Substitutions in a nanobody against a DUF3194 protein

The target is a DUF3194 domain-containing protein from Methanobacteriales: MKNKLKNLTQEDLNQISDFISSSAQNFISQKVSQKEINDLDIKVELSYDEKLEVDITIDLSLDDLSSASPDIVDEAIEHSFEVLEPFLDLNFRT

The starting binder, our first lead, is a 120-residue nanobody: QVQLQESGGGLVQPGGSLRLSCAASGSVSGIYAMGWYRQDPGKGRELVALIDSQGNAEYAGSVKGRFTISRDNAKNTVYLEMSSLKPEDTAVYYCNARAYRLFDVRAQFWGQGTQVTVSS

In silico complex, binder last:
């Protein structure tokens, strides 16, 4: 059984947001070379009211010759949630 | 991953009807609500309708009585039946799914959007 999240400050939310954005970017970079990426925009919106609400939006534009999977964006979002769990457990629970 | 596949948008005359569908696939366990938002150019997204796994629905005041949301839990699919459509209903409609990822972390997932145009 996990302890509850502590009362998160705005600084905590910024740290969590940066962690999520970096995790998604790293996942994509491991799967797709920089040459293939025309544009990558990762937006993370967080709010906290007893529960942490997480909204991750990724706009990825790939070069026409890229063979990368069309599922990469959804996979990056899922990966970000997978690594978020231990990050919260270590740093942000009471 | 949660993927949302939208369909059913298009061009319709004022007073007409349209049915939107959105199917969720991938990591669908933990989805506790699905619904629709819409967005006018240059404005933020606004809630249109939301339905939970038990069939309880909420509607924006501007669509209440004209739109009906329903859900097929077996297919993880939500439907928006739109009737008495007005030019002000013209927008991009986004499917939204809300899921628990932890007991105290909730996530939102979005579709790519489908255009609904009500011609005057």
């Amino acid at each position: 059984m996990k302890n509850k999240l502590k009362n998160l400050t705005q600084e905590d939310l910024n740290q969590i947001s940066d962690f999520i954005s970096s995790s998604a970017q790293n996942f994509i970079s491991q799967k797709v070379s920089q040459k293939e990426i025309n544009d990558l925009d990762i937006k993370v919106e967080l709010s906290y009211d007893e529960k942490l609400e997480v909204d991750i939006t990724i706009d990825l534009s790939l070069d026409d010759l890229s063979s990368a999977s069309p599922d990469i964006v959804d996979e990056a979002i899922e990966h970000s949630f997978e690594v978020l769990e231990p990050f919260l457990d270590l740093n942000f629970r009471t | 991953q949660v993927q949302l596949q939208e369909s059913g948008g298009g061009l319709v005359q004022p007073g007409g009807s349209l049915r939107l569908s959105c199917a969720a696939s991938g990591s669908v366990s933990g989805i506790y609500a699905m619904g629709w938002y819409r967005q006018d150019p240059g404005k933020g997204r606004e809630l249109v309708a939301l339905i939970d796994s038990q069939g309880n629905a909420e509607y924006a005041g501007s669509v209440k009585g004209r739109f009906t949301i329903s859900r097929d839990n077996a297919k993880n699919t939500v439907y928006l039946e739109m009737s008495s459509l007005k030019p002000e209903d013209t927008a991009v409609y986004y499917c939204n799914a809300r899921a628990y990822r932890l007991f105290d972390v909730r996530a939102q997932f979005w579709g790519q959007g489908t255009q609904v145009t009500v011609s005057s």

Residues are numbered sequentially along each chain, without an antibody scheme. The site combines a target strand, L52 to T57, helical residues including F81 and E85, and nearby loops. The binder's CDR3 loop pairs with that strand, backbone to backbone, through D104, R106 and Q108. Every structure and change in binding here is a computed prediction, not a measurement.

Problem: Can you tell me whether D104Y with A107I improves the binder's predicted affinity?

Solution: No, predicted affinity drops sharply. Binder D104 forms a salt bridge with target R93 and hydrogen bonds to the backbone of L5 and L52, while A107 rests against target F81. The variant cannot be placed reliably on the target. Lost charge or added bulk could be responsible, and the two substitutions cannot be judged separately.

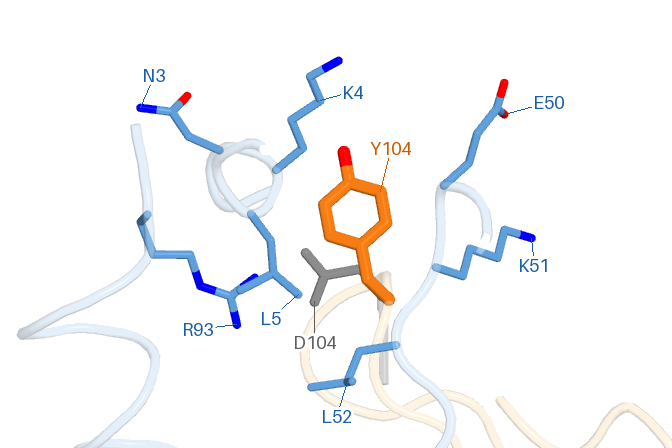
D104Y near target L5, L52 and R93, with the old side chain gray, the new one orange and target residues blue. Each close-up shows one of several predicted models, with close polar atoms joined by dashes; the text follows the consensus of the predictions, so the two can differ.

Problem: Rank Y100L with R106Q against the current lead: which is predicted to bind more strongly?

Solution: The current lead, by a wide computed margin. Binder Y100 and R106 both lie against target K51, and R106 makes a salt bridge with target E53. Glutamine cannot supply that charge, a possible cause, but position 100 changes too, and there is no dependable model of this complex to inspect.

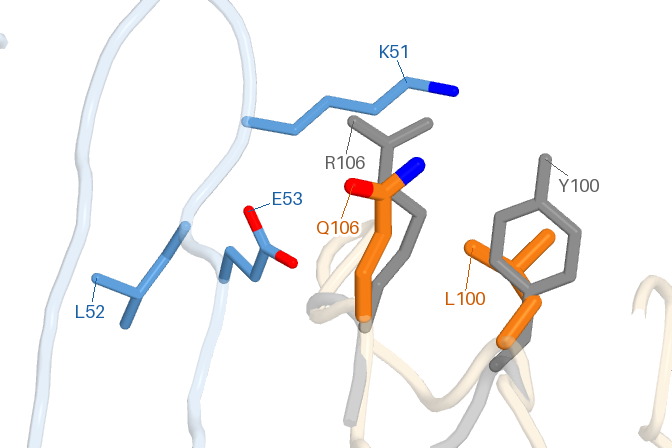
Y100L and R106Q beside target K51, L52 and E53.

Problem: Does F103Q make the modelled association less stable?

Solution: No, predicted stability is about the same, and the lead stays. Glutamine gives up the ring's packing against target K2 and R93 but keeps the backbone hydrogen bond to target K51. The ring itself seems to contribute little.

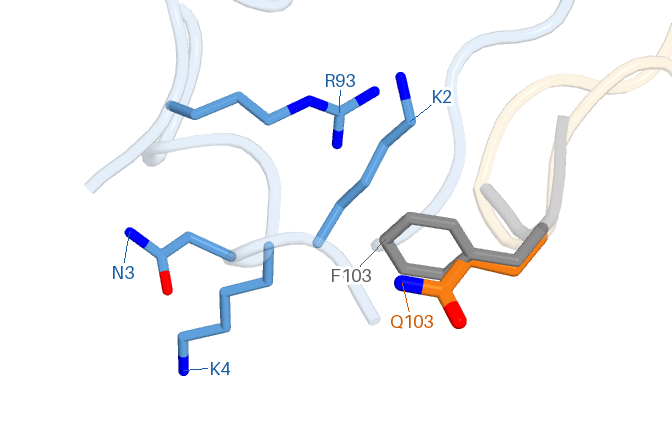
F103Q with target K2, N3, K4 and R93.

Problem: Does F103D with R106A weaken or strengthen binding?

Solution: It weakens predicted binding. Binder D103 has no lasting contact with the target. A106 still pairs with the backbone of target L52 and V54, but loses the packing against K51 and E53 and the E53 salt bridge. Keeping the strand pairing apparently does not make up for these combined losses.

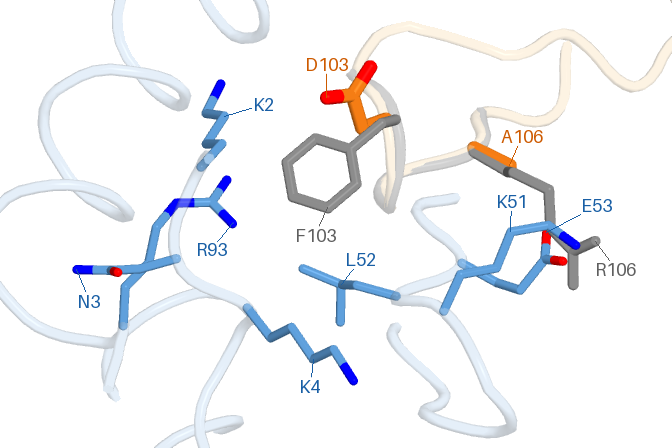
F103D and R106A with target K2, K51, E53 and R93.

Problem: Would you expect F103Y to improve affinity?

Solution: No, computed affinity drops. Tyrosine adds only a hydroxyl to the ring that lies against target K2 and R93, yet the binder's placement becomes uncertain. Since polar glutamine is tolerated here, polarity alone is a poor explanation, and the contacts offer no better one.

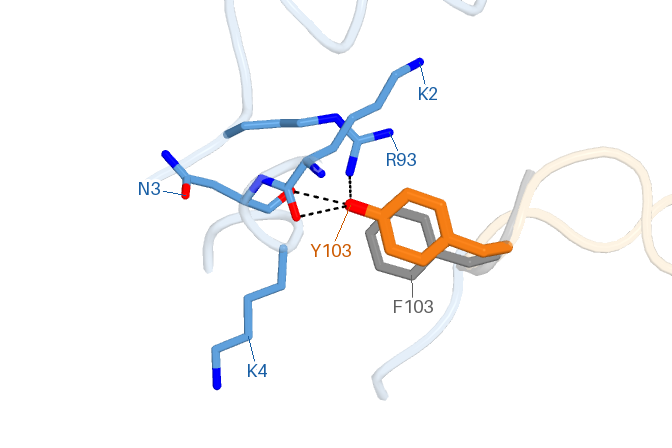
F103Y near target K2, N3, K4 and R93.

Problem: Set L102K with F109T against the current lead: which should bind more strongly?

Solution: The current lead is predicted to. Binder L102 packs against target E85, whereas lysine only grazes it despite their opposite charges. T109 loses the contact that phenylalanine makes with target F81. Other contacts shift, and binder R101 gains a salt bridge to E85, apparently too little compensation. Either substitution could account for the decline.

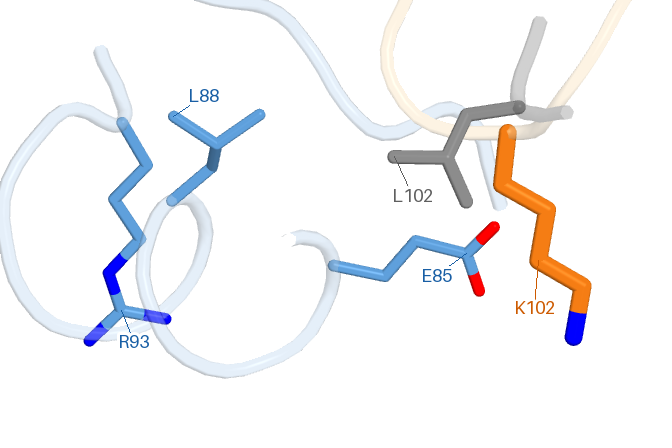
L102K beside target E85, L88 and R93.

Problem: Does D104W with R106I make the association less stable?

Solution: Yes, it is predicted to be far less stable, and no trustworthy arrangement emerges. Hydrophobic side chains replace the binder's charged partners for target R93 and E53. Losing those salt bridges is a plausible cause, though the new shapes may also fit poorly.

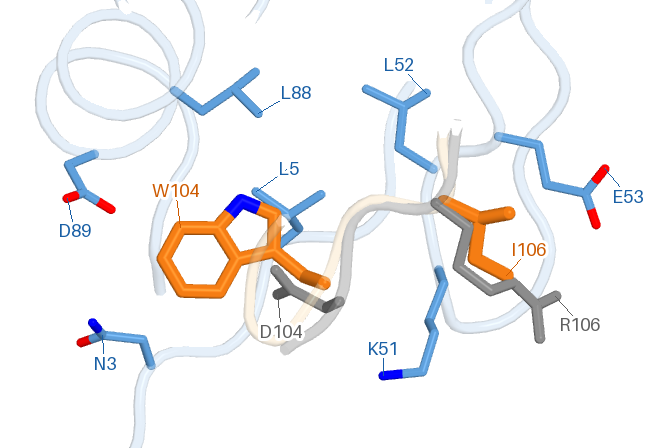
D104W and R106I among target L5, K51, E53, L88 and D89.

Problem: Is binding weakened or strengthened by F103D with R106K?

Solution: Neither; predicted binding is steady. Binder D103 keeps the backbone hydrogen bond to target K51, and K106 packs against target K51 and E53, though without the salt bridge. This variant differs from the weaker F103D and R106A pair only at 106, suggesting that a long, positive side chain serves better there than a methyl group.

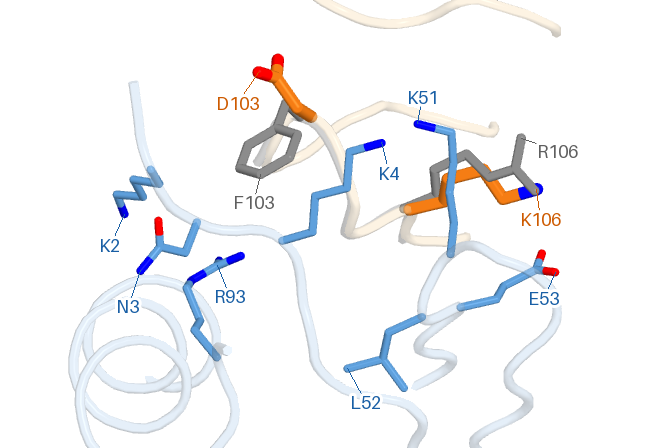
F103D and R106K with target K2, K51, E53 and R93.

Problem: Can you say whether R106K alone improves affinity?

Solution: No, modelled affinity holds level. Lysine preserves arginine's packing and strand pairing. The salt bridge to target E53 goes, but binder Q108 gains a hydrogen bond to that residue, perhaps offsetting the loss. The starting design remains the current lead.

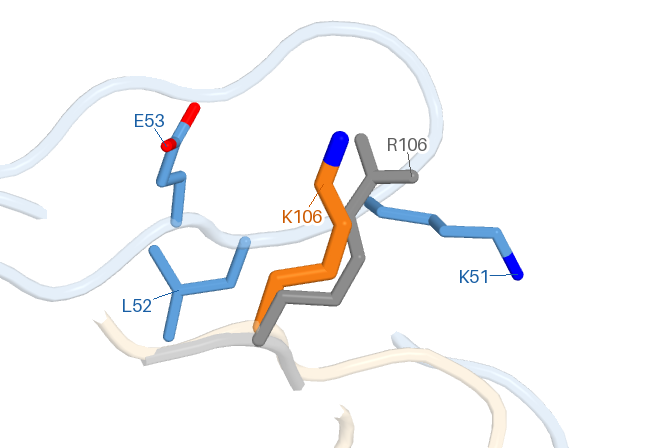
R106K beside target K51, L52 and E53.

Problem: Rank A57T with Q108H against the current lead: which binds more strongly?

Solution: The variant is predicted to be stronger and becomes the current lead, carrying both substitutions forward. Binder H108 retains the backbone pairing with target V54 and adds packing against target D55, as does binder W110. Binder position 57, in CDR2, has no persistent target contact before or after. The contacts point toward the histidine ring, but neither substitution is tested alone.

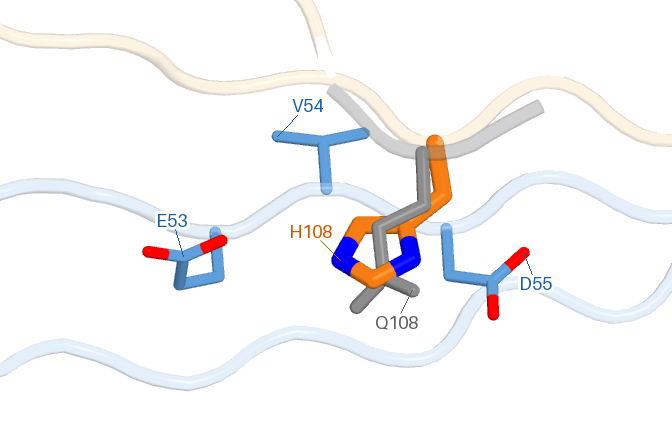
Q108H alongside target E53, V54 and D55.

Problem: Does F103S destabilize the association?

Solution: No, computed stability hardly changes, and the lead keeps F103. Serine loses the packing against target K2 while retaining the backbone hydrogen bond to target K51. As with glutamine, the main chain appears to matter more here than the ring.

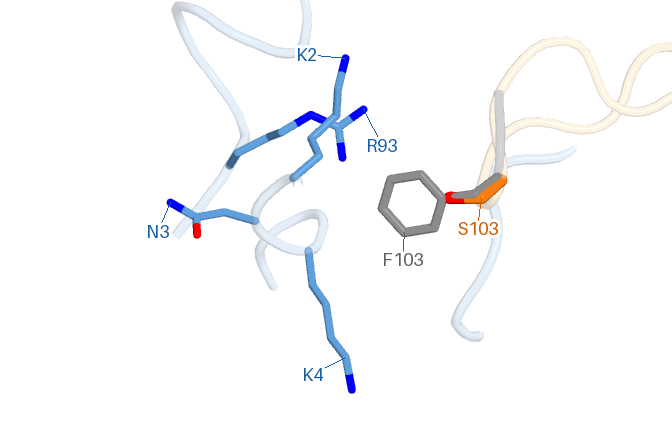
F103S with target K2, N3, K4 and R93.

Problem: Does L102S weaken or strengthen binding?

Solution: It strengthens predicted binding, and S102 joins the current lead. Leucine merely rests against target E85, whereas serine hydrogen bonds to it. A small hydroxyl group plausibly suits that carboxylate better than a hydrocarbon does. The gain comes even though binder V105 loses its packing against target L52.

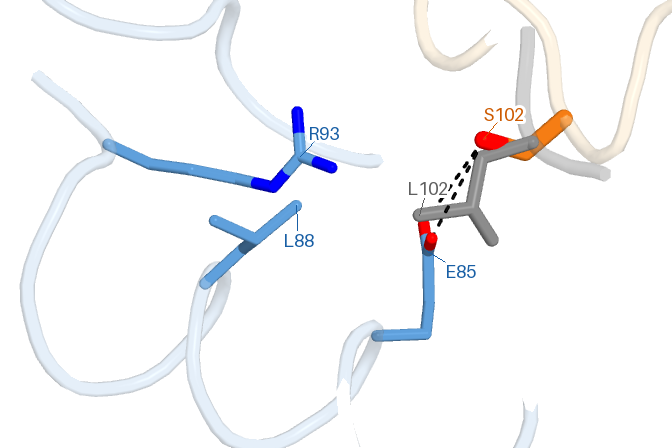
L102S near target E85, L88 and R93.

Problem: Could you tell me whether F103W improves affinity?

Solution: No, predicted affinity is steady, so the lead stands. In the current lead, F103 touches target K2 and K4. Tryptophan keeps the K4 contact and the backbone hydrogen bond to target K51, but leaves K2. A larger ring brings no evident benefit.

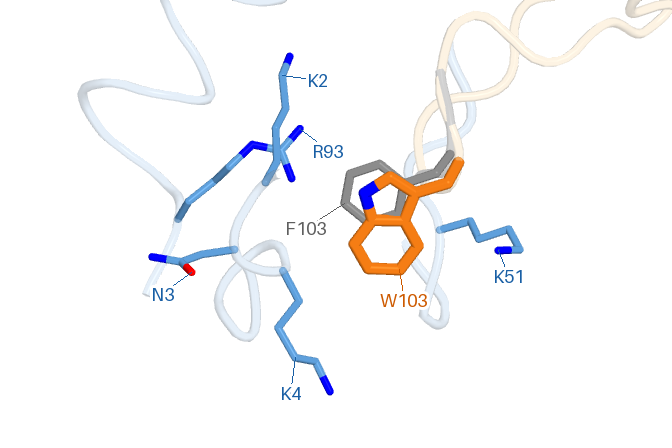
F103W among target K2, K4, K51 and R93.

Problem: Which should bind more strongly, the S53N variant or the current lead?

Solution: Neither; they are predicted to be equivalent, and serine stays. Binder position 53 lies in CDR2, where neither side chain makes sustained contact with the target, which fits the lack of effect.

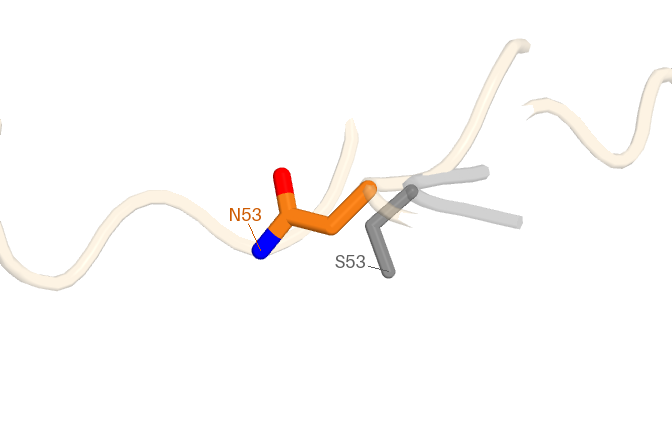
S53N on the binder, with no target residue close enough to draw.

Problem: Does D104Y with V105Y make the association less stable?

Solution: Yes, modelled stability falls, and the pair is set aside. Binder Y104 spreads across target residues including L5, E85 and L88, and hydrogen bonds to D89. Where valine only brushes the target, Y105 packs against its L52, V54, F81 and L84. However, D104's salt bridge to target R93 and hydrogen bonds to L5 and L52 disappear. Those polar links may be worth more than the added packing, although V105Y could carry its own cost.

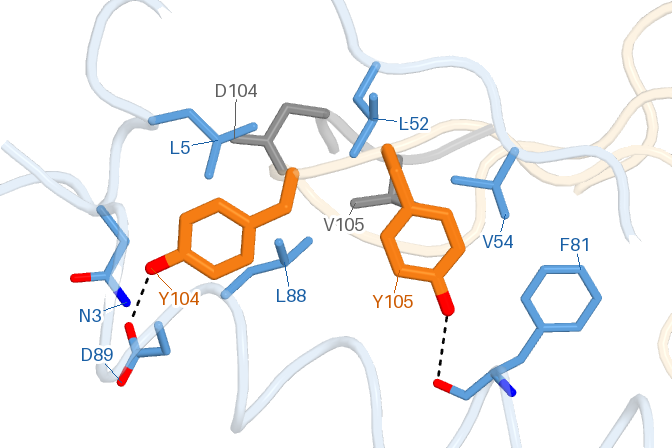
D104Y and V105Y among target L5, L52, V54, F81, L88 and D89.

Problem: Does R101L weaken or strengthen binding?

Solution: It strengthens computed binding, and the variant becomes the current lead. Before the substitution, binder R101 packs against target F81 and forms a salt bridge with target E78. Leucine gives up the bridge but stays on F81, and binder F109 regains its contact with that ring. Hydrophobic packing around F81 seems more valuable than this particular charge pair.

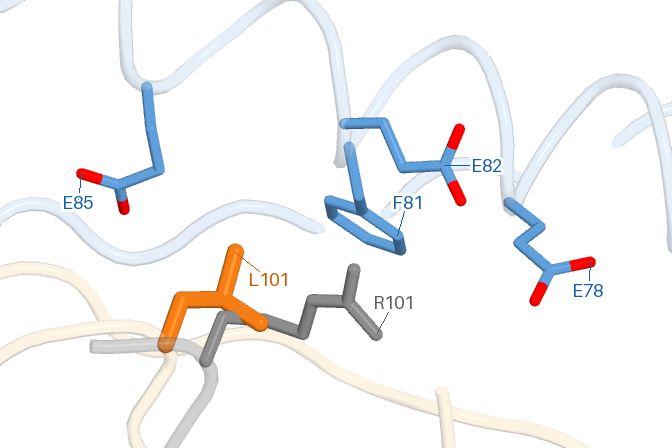
R101L beside target E78, F81, E82 and E85.

The best design overall carries A57T, R101L, L102S and Q108H, and is predicted to bind far better than the start: QVQLQESGGGLVQPGGSLRLSCAASGSVSGIYAMGWYRQDPGKGRELVALIDSQGNTEYAGSVKGRFTISRDNAKNTVYLEMSSLKPEDTAVYYCNARAYLSFDVRAHFWGQGTQVTVSS

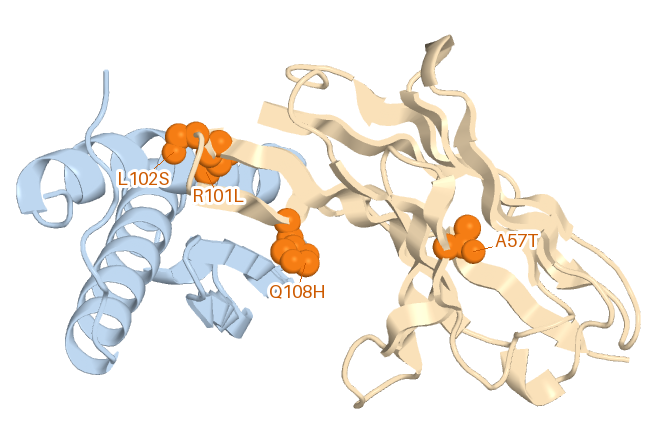
The whole final complex, with the target pale blue, the binder pale orange and side chains that differ from the start as orange spheres.

What, then, does this target want? The predictions favor a CDR3 that pairs with target L52 and V54 through the backbone of binder positions 104, 106 and 108. They favor keeping aspartate at 104, facing target R93 and L5, and arginine or lysine at 106, beside target E53. Histidine at 108, tested only together with T57 in the binder, joins framework W110 against target D55.

On the helical side, the predictions favor nonpolar binder residues around target F81, namely L101, A107 and F109, and a small hydrogen-bonding serine at 102 for target E85. Binder position 103 accepts varied side chains, with tyrosine an unexplained exception. The predictions discourage large aromatics at 104, uncharged replacements at 106, and K102 with T109, though all of these warnings come from paired substitutions.